A nanobody against a bacterial carrier domain-containing protein

The starting design is a nanobody of 120 residues, a single antibody domain with three binding loops called CDR1, CDR2 and CDR3. Its target is a bacterial carrier domain-containing protein, possibly just one domain of it. Modelling does not settle on any reliable way for this nanobody to sit against the target.

Target sequence: MSIRSTILTQVEQVANEQNRKLATLTDDVVLMDTGLDSLCFAILVARLEDALGFDPFSSADDTNYPVTMGDFIKFYEDAAQ

Starting nanobody sequence: QVQLQESGGGLVQPGGSLRLSCAASGSFSLIMEMGWYRQAPGKQREQVATIYQFGGADYADSVKGRFTISRDNAKNTVYLQMNSLKPEDTAVYYCNALFLLPTKDILESWGQGTQVTVSS

Predicted starting complex, target first:
Amino acid sequence: MSIRSTILTQVEQVANEQNRKLATLTDDVVLMDTGLDSLCFAILVARLEDALGFDPFSSADDTNYPVTMGDFIKFYEDAAQ
Amino acid sequence: QVQLQESGGGLVQPGGSLRLSCAASGSFSLIMEMGWYRQAPGKQREQVATIYQFGGADYADSVKGRFTISRDNAKNTVYLQMNSLKPEDTAVYYCNALFLLPTKDILESWGQGTQVTVSS
């Protein structure tokens, strides 16, 4: 399963568990407009670490935080390399 | 484990400006949101502005257009630019943050507060 597919699957699972209605998840949708709140994103990040085996947010030097869904996915894809 | 350090409060004339800073430090994986609350004497603490980790900000209606929250991720620091200050903005301003800890626990933390006084 690709990193993209893993992320999108976890987004849908977290939203469902937290009773959140998701917007259509295109790469250009702004993360805060997806329907996920701050709690959902915390759960998502924790689950992605369990699923992918790494946490790209633990780096203190990263000043280019993701804004869109596409940015978020790329953030993980770049860290996996 | 985590700390929030506020700065930038003070005394200013009506119509003036101040910039508050709040720096986060300690052991955490992610700062999920950071922001500012304020409490005037005899009043309930109220939200002023919140910036979220992945973009976006919320503002209290009373400060929209006058206050701007921004973030410097390299320094784990959030700023509140307060323009066109009014006597009604006089309060102790508290930094607030939600952290995702390395343990996967979520921790809410508050700063000690910084006084902002708007008076002629």
């Amino acid at each position: 399963m690709s990193i993209r597919s893993t992320i999108l699957t976890q987004v849908e699972q977290v939203a469902n568990e937290q009773n959140r209605k998701l917007a259509t998840l295109t790469d250009d949708v702004v993360l805060m407009d997806t329907g996920l709140d701050s709690l959902c994103f915390a759960i998502l990040v924790a689950r992605l670490e369990d699923a992918l085996g790494f946490d790209p947010f633990s780096s203190a030097d990263d000043t280019n935080y993701p804004v869109t869904m596409g940015d978020f996915i790329k953030f993980y894809e770049d860290a996996a390399q | 484990q985590v700390q929030l350090q506020e700065s930038g409060g003070g005394l200013v004339q009506p119509g003036g400006s101040l910039r508050l800073s709040c720096a986060a430090s300690g052991s955490f994986s992610l700062i999920m949101e950071m922001g500012w609350y304020r409490q005037a004497p005899g009043k309930q603490r109220e939200q002023v502005a919140t910036i979220y980790q992945f973009g976006g900000a919320d503002y209290a209606d009373s400060v929209k257009g006058r206050f701007t929250i921004s973030r410097d991720n390299a320094k784990n620091t959030v700023y509140l630019q307060m323009n066109s200050l009014k006597p009604e903005d006089t309060a102790v301003y508290y930094c607030n943050a939600l952290f995702l800890l390395p343990t996967k626990d979520i921790l809410e933390s508050w700063g000690q507060g910084t006084q902002v006084t708007v008076s002629s």

Every structure and every change in binding described here is computed, not measured. Residues are numbered sequentially along each chain, without an antibody numbering scheme. Each round mutates the binder and compares the variant with the running best, which is at first the starting design.

Is it correct to say that the F54L variant is predicted to outperform the running best in binding the target? Incorrect; it is predicted to underperform. The mutation replaces an aromatic ring in CDR2 with a smaller, branched side chain that is still hydrophobic. Neither version has a reliable placement, so contacts cannot explain the drop. The starting design stays.

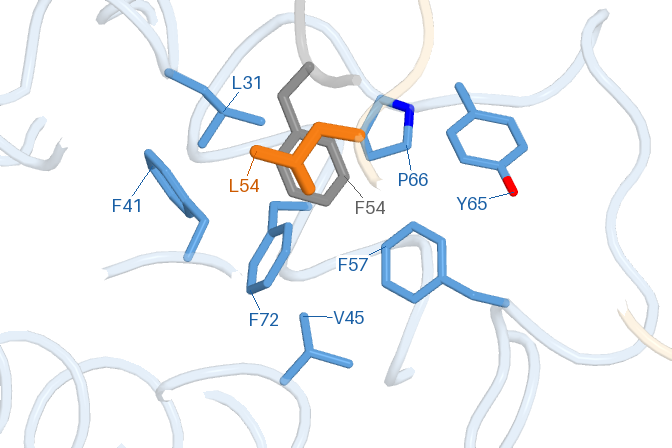
F54L near target F41, F57 and Y65, with the old side chain in gray, the new one in orange and target residues in blue. Each close-up shows one of several predicted models, with close polar atoms joined by dashes; only those that persist from model to model count as bonds in the text.

Will M32L, F54N and L100I together let the binder engage the target more strongly in the model? No, less strongly, according to the prediction. The mutations in CDR1 and CDR3 exchange one greasy side chain for another, while F54N puts a small polar amide in place of the CDR2 ring. The binder's placement is still uncertain, and no single mutation can be blamed. All are dropped.

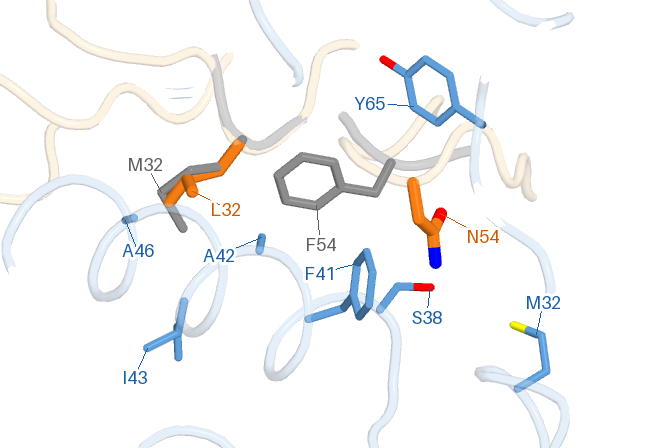
F54N and M32L near target M32, F41 and A42, with the old binder laid onto the new pose.

Is the variant with M32T, F54G and G55T expected to be worse at binding than the running best? Yes, it is predicted to be worse. It shortens a CDR1 side chain, removes the CDR2 ring entirely and replaces the flexible glycine beside it. Less hydrophobic surface may be part of the cost, but there are no dependable contacts to check that against. The running best is unchanged.

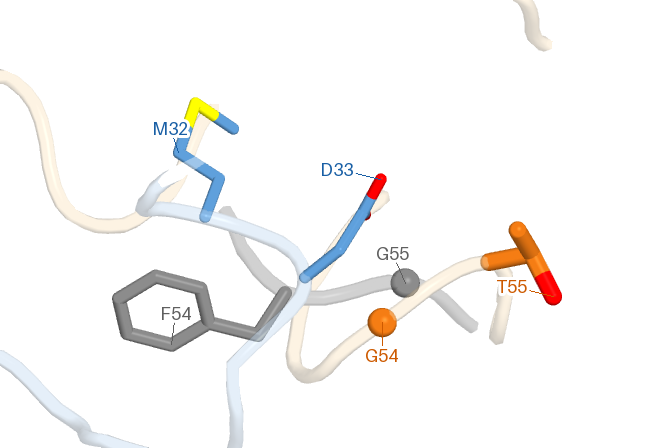
F54G and G55T near target M32 and D33, with the old binder laid onto the new pose.

Quick sanity check on E33H, Q53W and F54L: predicted gain, loss, or wash? A predicted loss. This round removes a negative charge from CDR1 and adds a bulky ring to CDR2, again without producing a trustworthy pose. F54L was unfavorable alone, and its companions do not lift the variant above the start. Their individual effects are unknown, and none is kept.

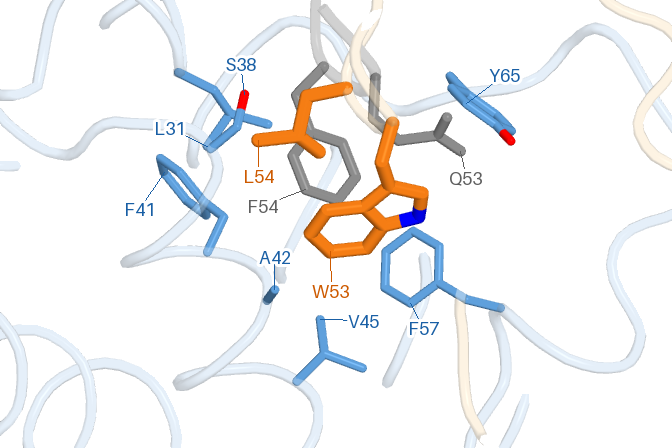
F54L and Q53W near target F41, F57 and Y65.

Is the S29K variant predicted to be better, worse, or the same as the running best for binding the target? Much better, in the model. With serine at this CDR1 position the binder has no settled pose. With lysine it has one, and the new side chain forms salt bridges with target E49 and D55.

Lysine is long and positively charged, so it can reach and pair with acidic groups in a way serine cannot. That pairing plausibly fixes the orientation of the whole nanobody. S29K is carried forward into the running best.

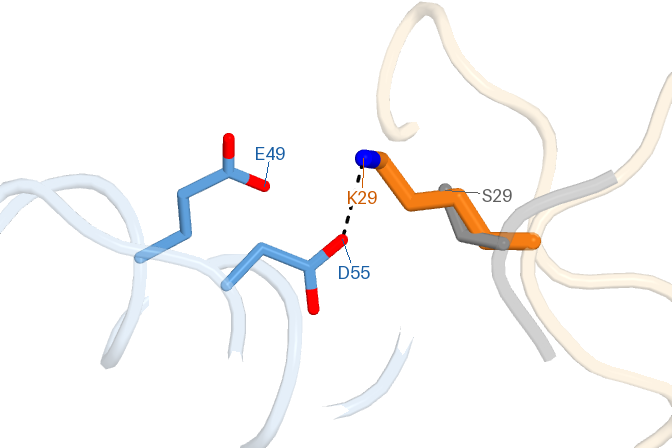
S29K with target E49 and D55.

Is it correct to say that adding L30W should make the binder outperform the running best? Incorrect; it is predicted to underperform by a wide margin. Binder L30, next to the new lysine in CDR1, rests against target F57 and Y65. With tryptophan there, the model can no longer place the binder reliably. Aromatic neighbors might seem to invite another ring, but the likely reading is that tryptophan is too bulky for this spot. Leucine stays.

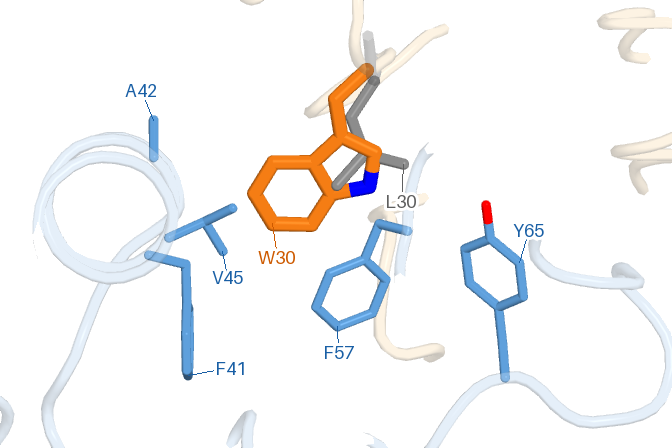
L30W near target V45, F57 and Y65.

Will Y52E, G55L and I106V let the binder engage the target more strongly, as modelled? No, the predicted binding is weaker. In CDR2, binder Y52 lies against target M32, whereas the glutamate replacing it hydrogen-bonds to target S38. Binder G55 only grazes target M32, while leucine there presses against target M32, D37 and F41.

Those new contacts come with losses. In CDR3, I106 nestles against target L39, A42 and I43, but the shorter valine just brushes L39 and A42. Binder E33 loses its hydrogen bond and packing with target S38, and binder L98 also loses touch with that serine. The losses seem to outweigh the additions, though the mutations cannot be judged separately. The set is discarded.

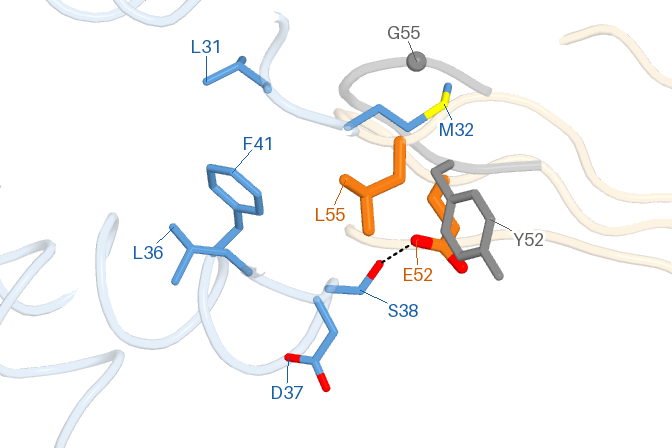
G55L and Y52E near target M32, D37, S38 and F41.

Is the M32F variant predicted to be worse at binding than the running best? No, it is predicted to be far better. The binder's methionine in CDR1 touches target F41 and A42. Phenylalanine keeps those contacts, extends to target V45 and adds a backbone-mediated hydrogen bond with target S38, although binder K104 slips away from target A46.

A broad, rigid ring probably covers this hydrophobic helical surface more fully than a thin, flexible methionine does. M32F joins S29K in the running best.

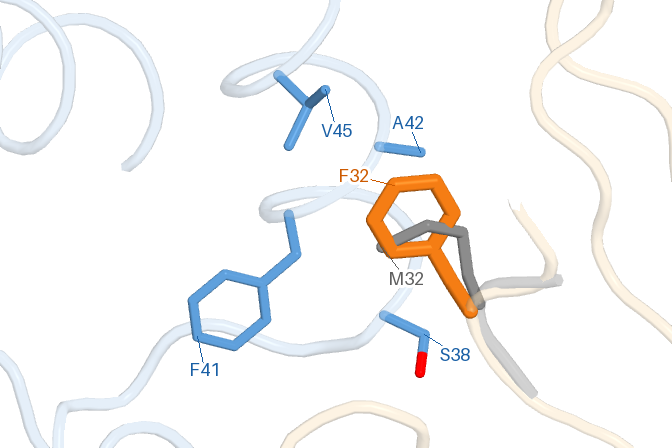
M32F with target S38, F41, A42 and V45.

Quick sanity check on Q53L, T103S and E108D: gain, loss, or wash in the model? A predicted gain. Binder position 53 in CDR2 leans on target Y65 both as glutamine and as leucine. Positions 103 and 108 in CDR3 make no lasting contact with the target before or after.

A nonpolar leucine may suit the tyrosine ring better than a polar amide does, but no variant isolates that change, so the credit stays with the group. The backbone hydrogen bond between binder F32 and target S38 disappears, which suggests it is dispensable. All three mutations are carried forward.

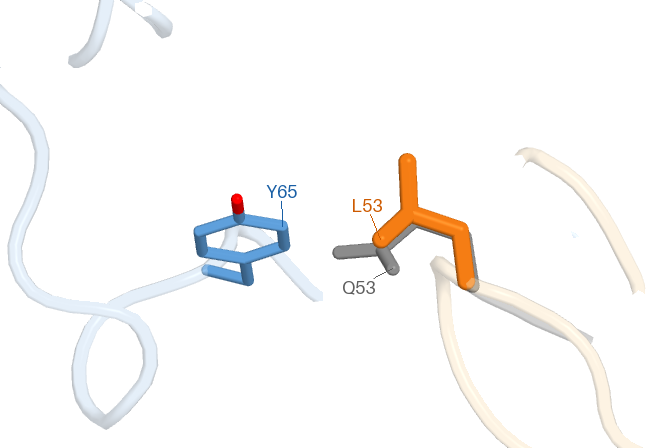
Q53L with target Y65.

For predicted binding, is the variant with L30V, F32Y and I106M better, worse, or the same as the running best? Far worse, by the prediction. Each mutation alters a hydrophobic contact: binder L30 with target F57, binder F32 with target F41, A42 and V45, and binder I106 with target L39, A42 and I43. Afterward the binder has no reliable pose.

Valine shortens the reach, tyrosine brings a hydroxyl to a greasy surface, and methionine trades a branched shape for a flexible one. Any of these could contribute, and none is kept.

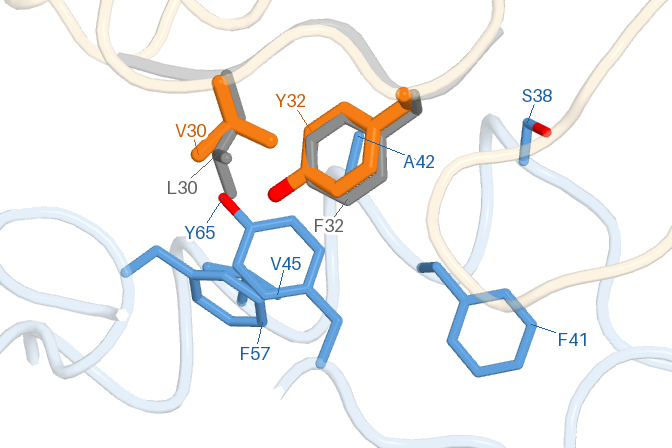
F32Y and L30V near target F41, A42, V45 and F57.

Is it correct to say that the variant with E33T, L53A and F54A is expected to outperform the running best? Incorrect; it is predicted to fall far behind. In the running best, binder E33 hydrogen-bonds to target S38 and L53 meets target Y65. Binder F54 sits among target L31, M32, F41, F57, P66 and F72.

The variant shrinks all these side chains, and its placement becomes uncertain. Emptying the hydrophobic cluster around F54 is a plausible cause, consistent with the earlier drop for F54L, though the other mutations may share the blame. The running best stands.

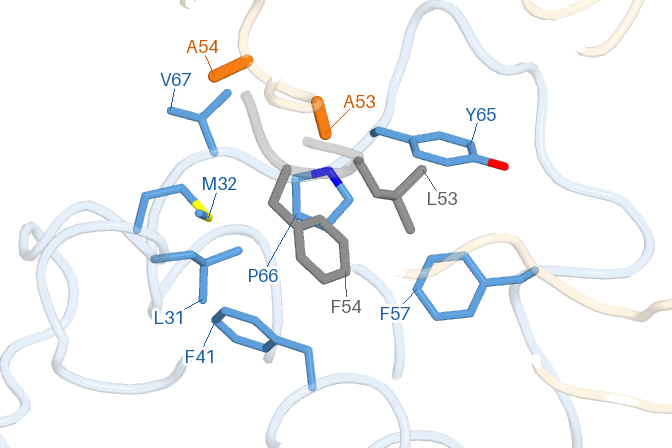
F54A and L53A near target L31, F41, F57 and Y65, with the variant laid onto the earlier design's pose.

Will L30Y let the binder engage the target more strongly in the prediction? No, it is expected to bind less strongly. Leucine here touches target F57. Tyrosine spreads across target V45, D55, F57 and S58, and hydrogen-bonds to D55 and the backbone of S58. Elsewhere, binder F54 gains contact with target Y65, and framework residue N73 gains a hydrogen bond to target D62.

However, binder F54 leaves target M32 and binder L100 leaves target V45. The larger ring may nudge the binder out of its best fit, in keeping with the tryptophan result. A richer set of contacts need not mean a better design, and L30 is retained.

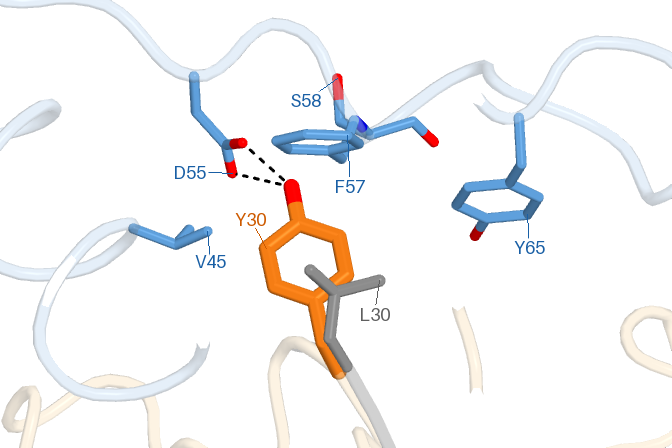
L30Y with target V45, D55, F57 and S58.

Is the A57T variant worse at binding than the running best, as computed? No, they are predicted to be comparable. Neither alanine nor threonine at this CDR2 position stays in touch with the target, which probably explains why the swap matters so little. Binder F54 loses its contact with target M32 without an evident penalty, so that loss alone is unlikely to account for the L30Y result. A57T is not adopted.

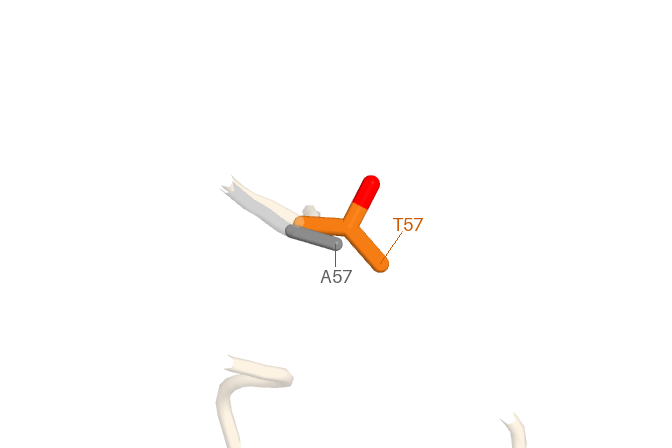
A57T, with no target residue close enough to be drawn.

Quick sanity check on L100V: computed gain, loss, or wash? A large predicted loss. Binder L100 in CDR3 lies against target V45 and A46, while valine meets target A42 instead. Binder L98 also loses contact with target L39, and binder F54 with target M32.

Valine is just one carbon smaller, but it branches right beside the backbone. It probably cannot reach the same stretch of helix, and the neighboring packing appears to loosen as a result. Leucine remains.

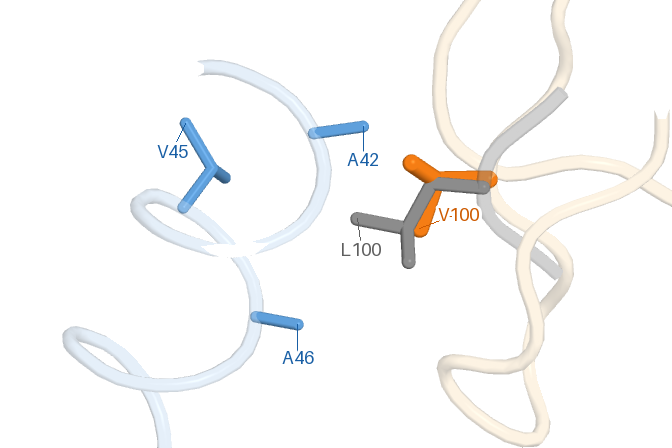
L100V with target A42, V45 and A46.

Does the model find the variant with K29W, F32S and K104Y better, worse, or the same as the running best for binding the target? It is predicted to be much worse. Binder K29 pairs with target E49 and D55. Binder K104 in CDR3 lies along target E49 and D50, forming a salt bridge with D50.

The variant removes both positive charges along with the F32 ring that covers target F41, A42 and V45, and no dependable pose survives. Losing the features introduced by S29K and M32F could well explain this, so the round says little about K104 alone. The mutations are set aside.

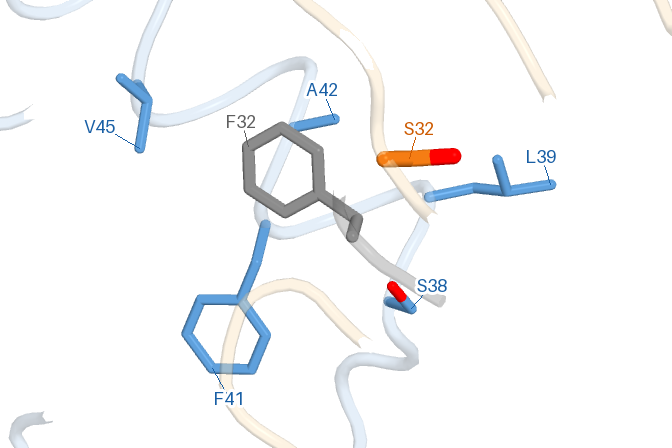
F32S near target F41, A42 and V45.

Is it correct to say that L30F, F32D and G55A together are predicted to outperform the running best? Incorrect; the variant is expected to do far worse. It enlarges the binder side chain beside target F57, puts a negative charge where F32 meets target F41, A42 and V45, and adds a methyl group where binder G55 skims target M32. The model again fails to place the binder with confidence.

Burying aspartate against hydrophobic residues is usually costly, and other rings at position 30 have fared poorly. Both are reasonable suspects, but this round cannot separate them, and the running best is kept.

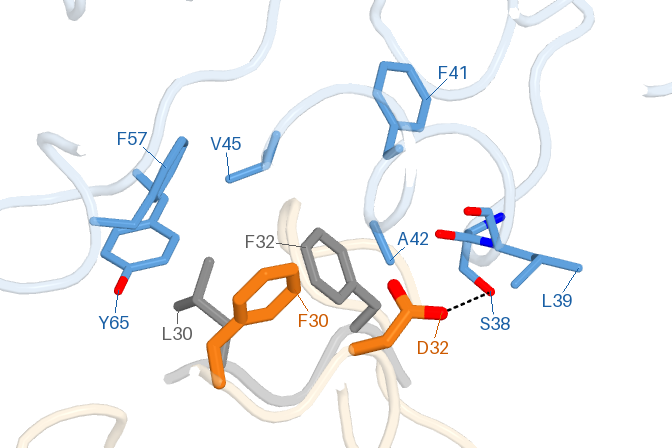
F32D and L30F near target F41, A42, V45 and F57.

The best design overall carries S29K, M32F, Q53L, T103S and E108D. It is predicted to bind far better than the start, and its interface is modelled with confidence.

Final nanobody sequence: QVQLQESGGGLVQPGGSLRLSCAASGSFKLIFEMGWYRQAPGKQREQVATIYLFGGADYADSVKGRFTISRDNAKNTVYLQMNSLKPEDTAVYYCNALFLLPSKDILDSWGQGTQVTVSS

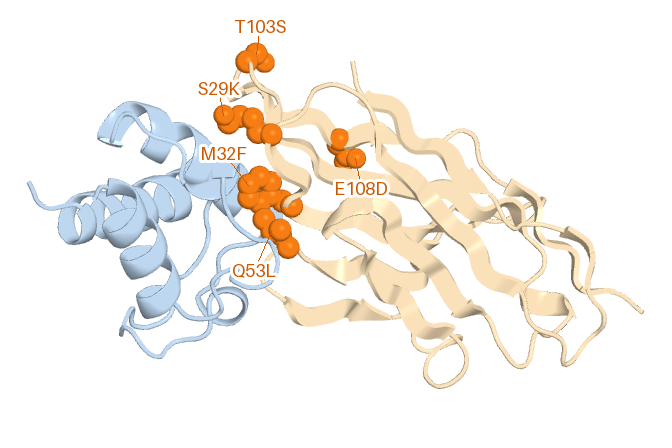
The whole final complex, with the target in pale blue, the binder in pale orange and the side chains that differ from the start as orange spheres.

For this target, the predictions favor a closely fitted hydrophobic interface with positive charge beside it. The clearest preferences are lysine at binder position 29, facing target E49 and D55, and phenylalanine at binder position 32, covering target F41, A42 and V45. Single mutations also support leucine at binder position 100 against target V45 and A46, leucine at 30 against target F57, and phenylalanine at 54, which occupies the cluster around target L31, F41, F57 and F72.

Other binder residues complete the modelled interface but are not tested alone. E33 hydrogen-bonds to target S38, and K104 pairs with target D50. Y52 meets target M32, L53 meets target Y65, and N73 touches target D62. L98 and I106 lie along the target helix around L39.

The predictions argue against bulky rings at binder position 30 and against shortening the side chains at 54 or 100. With less certainty, since the evidence comes from combined mutations, they also discourage polar or charged groups at 32 and the removal of the interface lysines. New hydrogen bonds do not appear to pay when they come at the expense of the existing packing.